# An antibody Fv against the N-terminal domain of MtaB

The surface this Fv covers lies on the MTTase N-terminal domain of Bacillus subtilis MtaB, the threonylcarbamoyladenosine tRNA methylthiotransferase. It includes a helix bearing two arginines, a hydrophobic patch around a methionine, loops offering backbone groups and an aspartate, and a helix with two tyrosines. All structures and outcomes here are computed predictions, and none has been measured.

Target sequence: ATVAFHTLGCKVNHYETEAIWQLFKEAGYERRDFEQTADVYVINTCTVTNTGDKKSRQVIRRAIRQNPDGVICVTGCYAQTSPAEIMAIPGVDIVVGTQDREKMLGYIDQYRE

Starting design: VH: QVQLVQSGAEVKKPGSSVKVSCKASGGTLRGLVISWVRQAPGQGLEWMGRINTLTGIINYAQKFQGRVTITADKSTSTAYMELSSLRSEDTAVYYCARGSDDYRRLYNLGAMAVWGQGTAVTVSS VL: DIQMTQSPSSLSASVGDRVTITCRASQSVEDYLSWYQQKPGKAPKLLIYAADRLHSGVPSRFSGSGSGTDFTLTITSLQPEDFATYYCQQGDKLPATFGQGTKVEIK

Modelled complex:
Amino acid sequence: ATVAFHTLGCKVNHYETEAIWQLFKEAGYERRDFEQTADVYVINTCTVTNTGDKKSRQVIRRAIRQNPDGVICVTGCYAQTSPAEIMAIPGVDIVVGTQDREKMLGYIDQYRE
Amino acid sequence: QVQLVQSGAEVKKPGSSVKVSCKASGGTLRGLVISWVRQAPGQGLEWMGRINTLTGIINYAQKFQGRVTITADKSTSTAYMELSSLRSEDTAVYYCARGSDDYRRLYNLGAMAVWGQGTAVTVSS
Amino acid sequence: DIQMTQSPSSLSASVGDRVTITCRASQSVEDYLSWYQQKPGKAPKLLIYAADRLHSGVPSRFSGSGSGTDFTLTITSLQPEDFATYYCQQGDKLPATFGQGTKVEIK
């Protein structure tokens, strides 16, 4: 299976994205650029503003265009504090907070079943 | 094919609560968003809220915030909606609805492909 | 909340007629727009999702078009079973909201 990552916001989110990638790598995933077709798209964001919401929506729509059958998973500190707001964004399949990132692969497996 | 079967009609007094069940038959609730929509007599459709049954994340319409509770029980494949402090204007048919397994990703865009049969709730003094 | 306004509120038509129903959103909902058919005493039935995509099992005489704020449902040759009330619904922002409905009646 393949995974692509996109990070919005601060440098801490970029570090977290690489840590999440290691979990996927150990599960046997191959990493793709976000502009490529992938089975899973992981979006890491740490913004709660209307501007950040707009960027997140745009990134999600790009992923949908790259693979309409792909799974969209959103994570980051905003996913931890305001998961309901992120789930409200059209196209989001899975929301996982930073405290639950180890559960991400389990949720993806259940969703793809 | 999955069907949603709801609990039967109820007659309630003002100030009380009602809990409507929505059971998936022929399938599972896993990975599904279950929405609740009501319709007062002779009126249009009103969205009340939804639950993501995989993660447990819930969204409520602000109008019902504080009065509505939406839950799901994965072991029984049943979702529930409870509305408290009932008033006569809460008289309506209450529906549960979900997206289709065939179009899982696209129906996460807010479309409701599968509907329960509806539960009539009458609130009268 | 995003208001959805349908036109007309009701219409009378004959079997075989072409029927057009419009739906206007108070702000852009992109293509996150669905159409439903509802007959008395029954739950709504999904016809169109994503503005223009026909739901499985729905006759091809139904079609949807539009994006942003202006959307149209068209029935190209009205059949006896199509006399019902039709609703649009946006899924772009919560709460999901529905138009007030368009009742299609026999002339």

Binder residues are marked heavy or light, and numbering is sequential along each chain. At the start, CDR-H2 covers target Met87 and the tyrosines, CDR-H3 reaches the loops around target Asp93, and acidic light-chain residues face target Arg57 and Arg61. Each round modifies the incumbent, the best design so far.

## Round 1: light D92Y

For light D92Y, the predicted outcome is a gain of affinity. Light Asp92 forms a salt bridge with target Arg57; tyrosine packs against that arginine instead and keeps the backbone hydrogen bond to it. Light Lys93 also stops crowding Arg57 with its like charge. Packing and reduced repulsion may together outweigh the lost bridge. The substitution is carried forward.

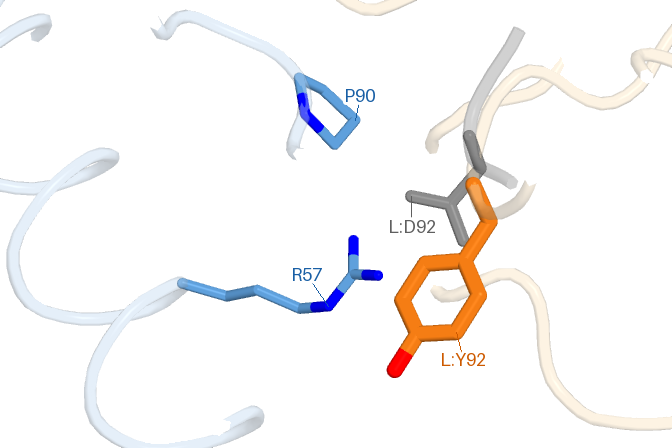
Light D92Y beside target Arg57 and Pro90, with the old side chain gray, the new one orange and target residues blue. In every panel, a dashed line is a polar contact in that particular model; the discussion ignores those that don't recur across predictions.

## Round 2: heavy L109K

With heavy L109K, predicted binding is weakened relative to the incumbent. Heavy Leu109 rests against target Arg61 in the incumbent, whereas lysine finds no lasting partner and the Fv docks differently. A positive charge so near an arginine is plausibly repelled. Leucine stays.

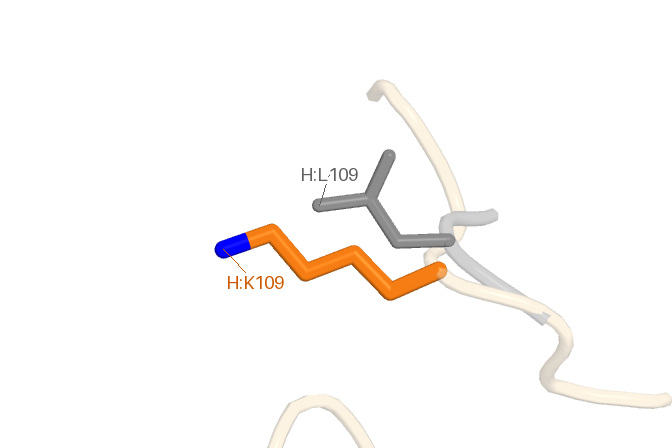
Heavy L109K, with the old binder superimposed on the new pose.

## Round 3: heavy G31S + T53P + R105L + N108K

The heavy G31S + T53P + R105L + N108K variant is expected to bind more strongly. Heavy Leu105 keeps only the arginine's contact with target Pro68, giving up Ile64, Tyr111 and a salt bridge to Asp93. Heavy Lys108, replacing an asparagine without a stable contact in the incumbent, takes over that bridge. It also lies against target Ile64 and Gly91 and hydrogen-bonds to the backbones of Gly70 and Gly91.

Heavy Ser31 meets target Tyr111 more fully than glycine does, heavy Arg30 gains a bond to the backbone of target Glu113, and heavy position 53 remains without a regular partner. The lysine looks important, but the four substitutions share the credit and all are kept.

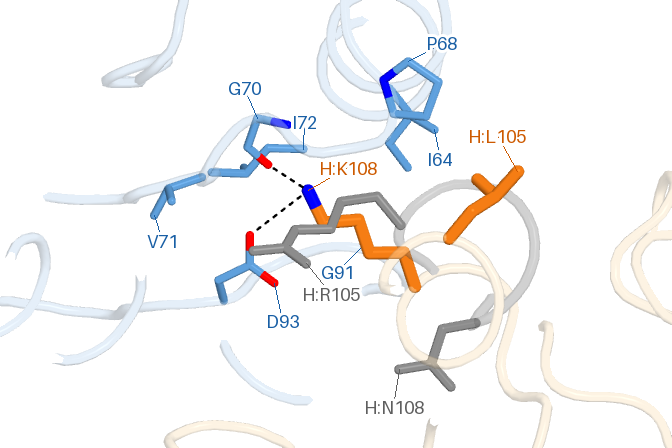
Heavy N108K + R105L among target Ile64, Pro68, Gly70, Gly91 and Asp93.

## Round 4: heavy L105I

Following heavy L105I, modelled binding is sharply reduced. Both isomers touch target Pro68, so the contacts do not explain the loss. Isoleucine's branching next to the backbone may suit the loop poorly. Leucine is retained.

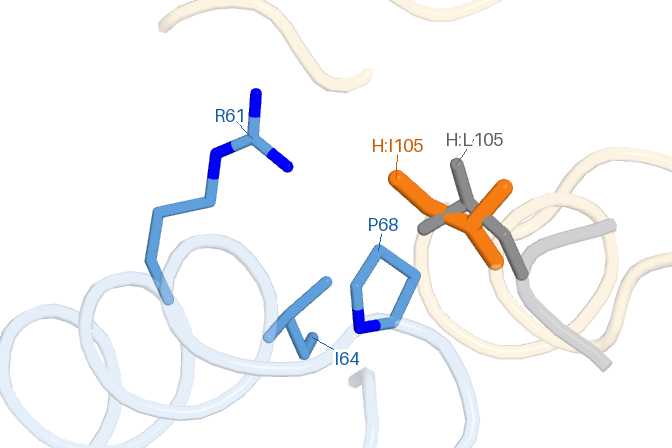
Heavy L105I with target Arg61, Ile64 and Pro68.

## Round 5: light D31M

For light D31M, the prediction is a large loss of affinity. Light Asp31 pairs with target Arg61, while neutral methionine holds no contact and the pose shifts. The salt bridge probably helps position the light chain, and the aspartate stays.

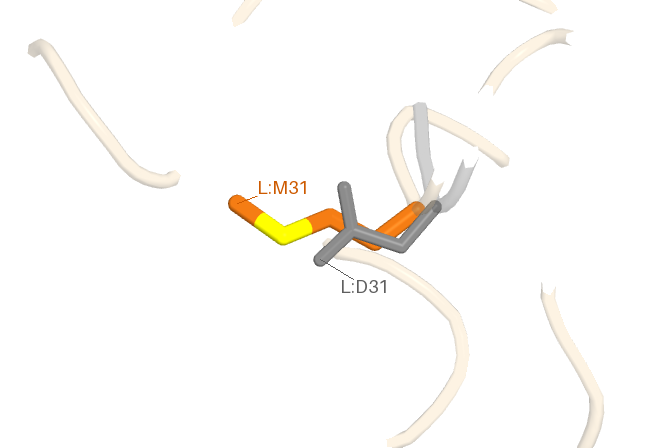
Light D31M, with the old binder overlaid on the new pose.

## Round 6: heavy R104E

With heavy R104E, computed binding is greatly weakened relative to the incumbent. Heavy Arg104 lies against target Tyr111 and donates a hydrogen bond to its backbone; the shorter, acidic glutamate does neither. The Fv shifts, and heavy Arg30, Ser31 and Asn52 lose contacts with target Glu113, Tyr111 and Met87, respectively. The arginine, which is kept, seems to steady more than its own site.

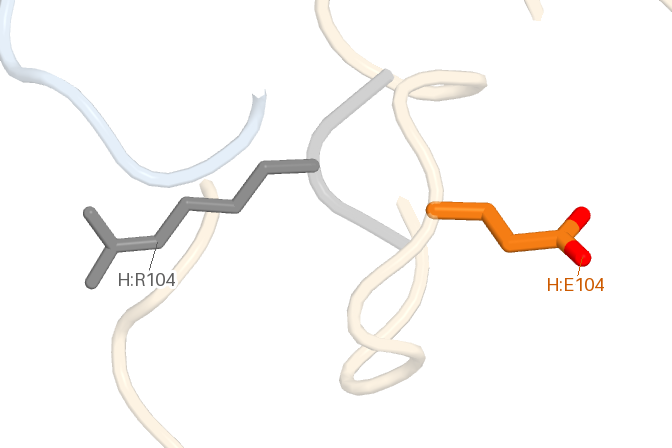
Heavy R104E, with the old binder aligned to the new pose.

## Round 7: light L94R

The light L94R variant is predicted to bind far less strongly. Light Leu94 sits on target Ala88, and a long, charged side chain may fit badly at this small nonpolar spot. The variant has no reliable pose in which to check that idea, and it is dropped.

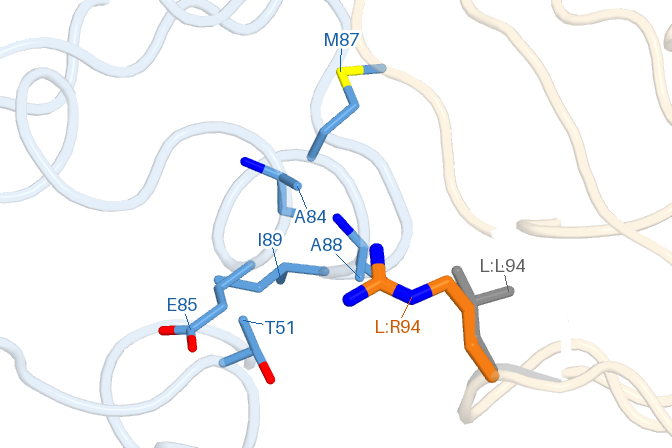
Light L94R placed on the earlier pose, near target Ala84, Glu85, Met87 and Ala88.

## Round 8: heavy R30T + L54I + R104E + L109F

Following heavy R30T + L54I + R104E + L109F, predicted binding is much reduced. In the incumbent, the two arginines bond to the backbones of target Glu113 and Tyr111. Heavy Leu54 nestles among target Ile94, Tyr107, Gln110 and Tyr111, and heavy Leu109 grazes target Arg61. The variant cannot be placed with confidence. R104E is damaging alone and could account for the loss, leaving the other three unjudged. None is kept.

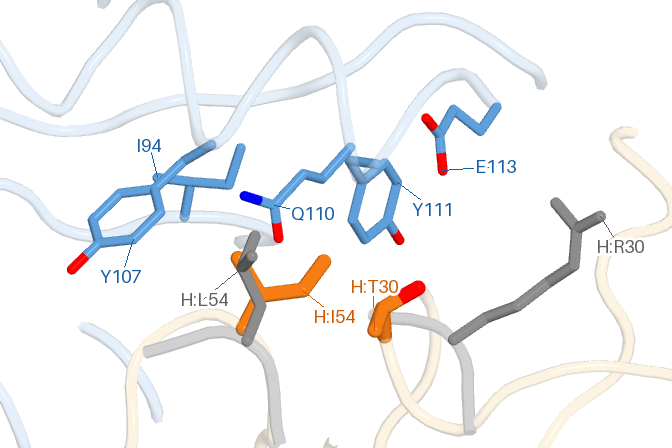
Heavy L54I + R30T placed on the earlier pose, with target Ile94, Tyr107, Gln110, Tyr111 and Glu113.

## Round 9: heavy T55Q

For heavy T55Q, the predicted outcome is higher affinity. Heavy Thr55 touches only target Tyr107. Glutamine keeps that contact, adds target Ile94 and hydrogen-bonds to the backbone of Val95, presumably because its longer side chain carries an amide as far as the strand. Elsewhere, heavy Arg104 gains packing with target Asp69, while heavy Ile57 loses target Val95. This variant becomes the incumbent.

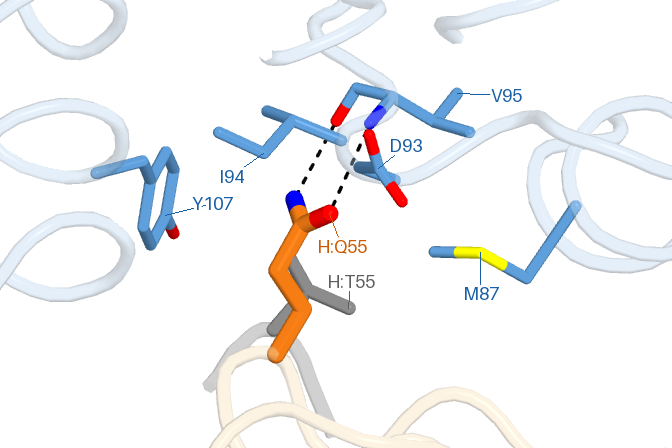
Heavy T55Q with target Met87, Asp93, Ile94, Val95 and Tyr107.

## Round 10: heavy S31P + Q55T + Y107F + K108N

With heavy S31P + Q55T + Y107F + K108N, modelled binding falls far below the incumbent's. Heavy Pro31 still meets target Tyr111, but heavy Phe107 lacks the hydroxyl that bonds to it. Heavy Thr55 gives up the strand contacts, and heavy Asn108 retains only target Gly91, losing Ile64, Gly70 and the Asp93 bridge. The pose moves, and heavy Arg104 loses a bond to the backbone of target Asp69. The combined loss of polar links is a likely cause, and the set is discarded.

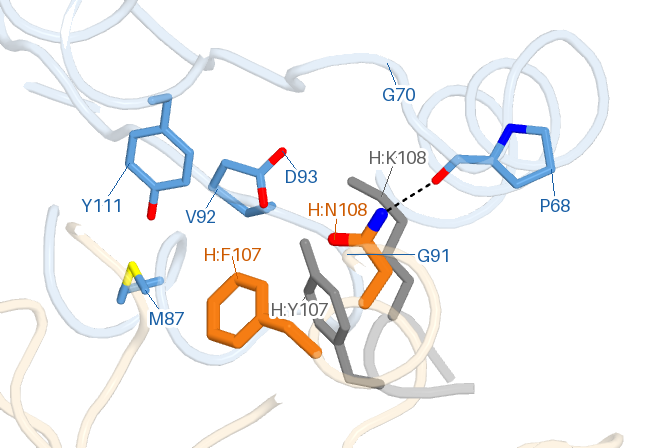
Heavy K108N + Y107F near target Gly70, Gly91, Asp93 and Tyr111.

## Round 11: heavy T28S

The heavy T28S variant is expected to bind about as strongly as the incumbent. Neither side chain engages the target consistently. The bond from heavy Arg104 to the backbone of target Asp69 disappears here too, suggesting that it matters little by itself. Threonine stays.

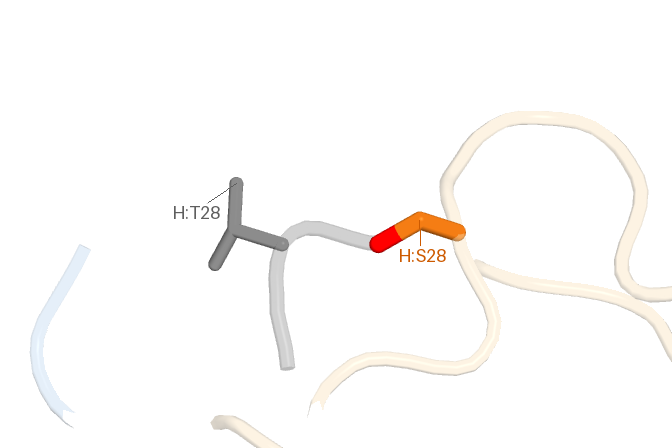
Heavy T28S, with the old binder superimposed on the new pose.

## Round 12: heavy L32D + N52V and light Y32T + L94A

Following heavy L32D + N52V and light Y32T + L94A, computed binding is greatly reduced. Heavy Asp32 loses the leucine's faint touch on target Tyr111. Heavy Val52 still meets target Met87 but cannot reproduce the asparagine's bond to the Asp93 backbone. Light Thr32 keeps target Pro90, while light Ala94 hardly reaches target Ala88. Heavy Tyr107 also loses its bond to target Tyr111. Thinner packing and missing hydrogen bonds may both contribute. The incumbent stands.

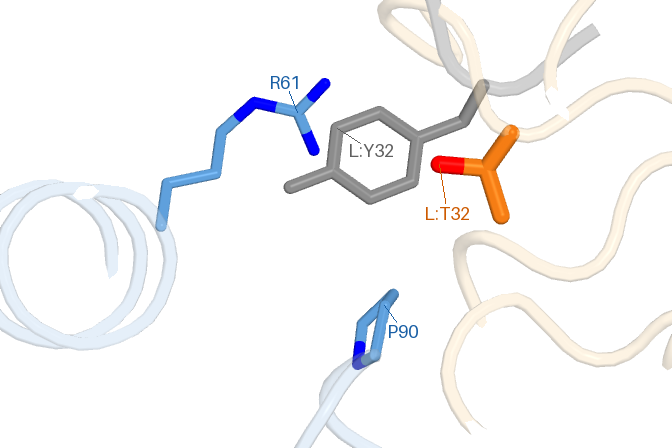
Light Y32T beside target Arg61 and Pro90.

## Round 13: heavy V33L

For heavy V33L, the prediction is essentially no change in affinity. Leucine reaches target Met87, where valine has no persistent contact, and heavy Arg30 gains a salt bridge with target Glu113. The added contacts bring no evident benefit, and the substitution is not adopted.

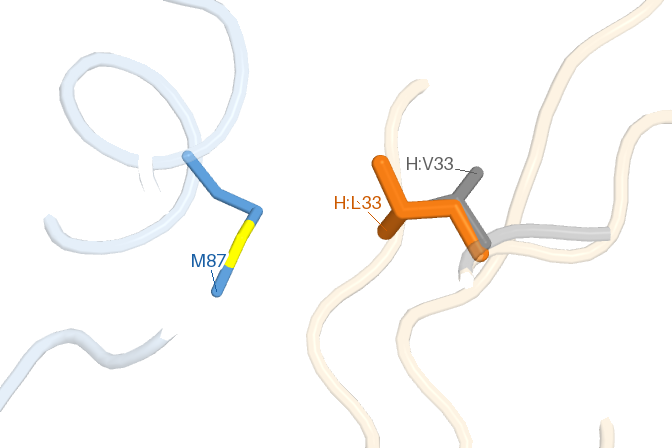
Heavy V33L beside target Met87.

## Round 14: light Y92P

With light Y92P, predicted binding is weakened relative to the incumbent. Proline touches target Pro90 but loses the tyrosine's packing and backbone hydrogen bond with Arg57. Heavy Lys108 gains packing on target Asp93 while losing Ile64 and its backbone bond to Gly91, and heavy Arg104 loses its bond to target Asp69. Releasing Arg57 is a plausible cause, so tyrosine stays.

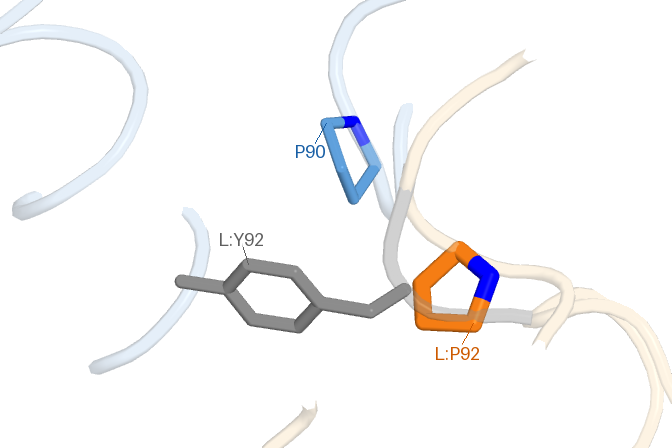
Light Y92P near target Pro90, with the old binder overlaid on the new pose.

## Round 15: heavy L54S + K108T and light G91W + L94W

The variant with heavy L54S + K108T and light G91W + L94W is predicted to bind far less strongly. No trustworthy pose emerges, so only the old contacts offer clues. Serine probably underfills the site of heavy Leu54 by the target tyrosines, and threonine cannot form a salt bridge with target Asp93. The tryptophans may crowd target Pro90 and Ala88, which light Gly91 skims and light Leu94 covers. The set is rejected.

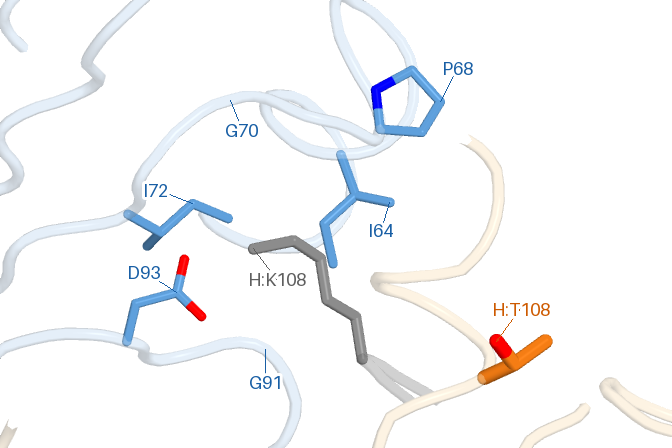
Heavy K108T placed on the earlier pose, among target Ile64, Gly70, Gly91 and Asp93.

## Light D92Y with heavy G31S + T53P + T55Q + R105L + N108K

The best design is the incumbent from round 9, which also carries the substitutions of rounds 1 and 3. Its interface is confidently modelled, and its predicted binding is far better than that of the starting design.

Final design: VH: QVQLVQSGAEVKKPGSSVKVSCKASGGTLRSLVISWVRQAPGQGLEWMGRINPLQGIINYAQKFQGRVTITADKSTSTAYMELSSLRSEDTAVYYCARGSDDYRLLYKLGAMAVWGQGTAVTVSS VL: DIQMTQSPSSLSASVGDRVTITCRASQSVEDYLSWYQQKPGKAPKLLIYAADRLHSGVPSRFSGSGSGTDFTLTITSLQPEDFATYYCQQGYKLPATFGQGTKVEIK

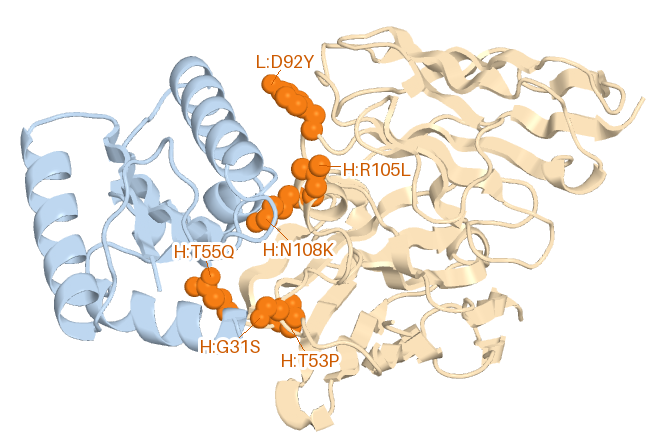
The final complex, with the target pale blue, the binder pale orange and side chains that differ from the start as orange spheres.

## What this target wants from a binder

At the target's loops, the predictions favor lysine at heavy 108, reaching Asp93 and nearby backbone, together with leucine at heavy 105 against Pro68. Around the target's tyrosines and adjoining strand, they favor the long amide of heavy Gln55 and the hydrogen-bond donor heavy Arg104. Heavy Asn52, Leu54 and Tyr107 add bonds and packing there, though none is tested alone.

On the light chain, the two target arginines call for different partners: acidic Asp31 for target Arg61, and aromatic Tyr92 for target Arg57. Nonpolar light Leu94 suits target Ala88.

The predictions disfavor positive charge at heavy 109 or light 94, an acid at heavy 104, loss of the acid at light 31, proline at light 92 and even the conservative isoleucine at heavy 105. The small changes tried at heavy 28 and 33 are tolerated but offer no predicted gain.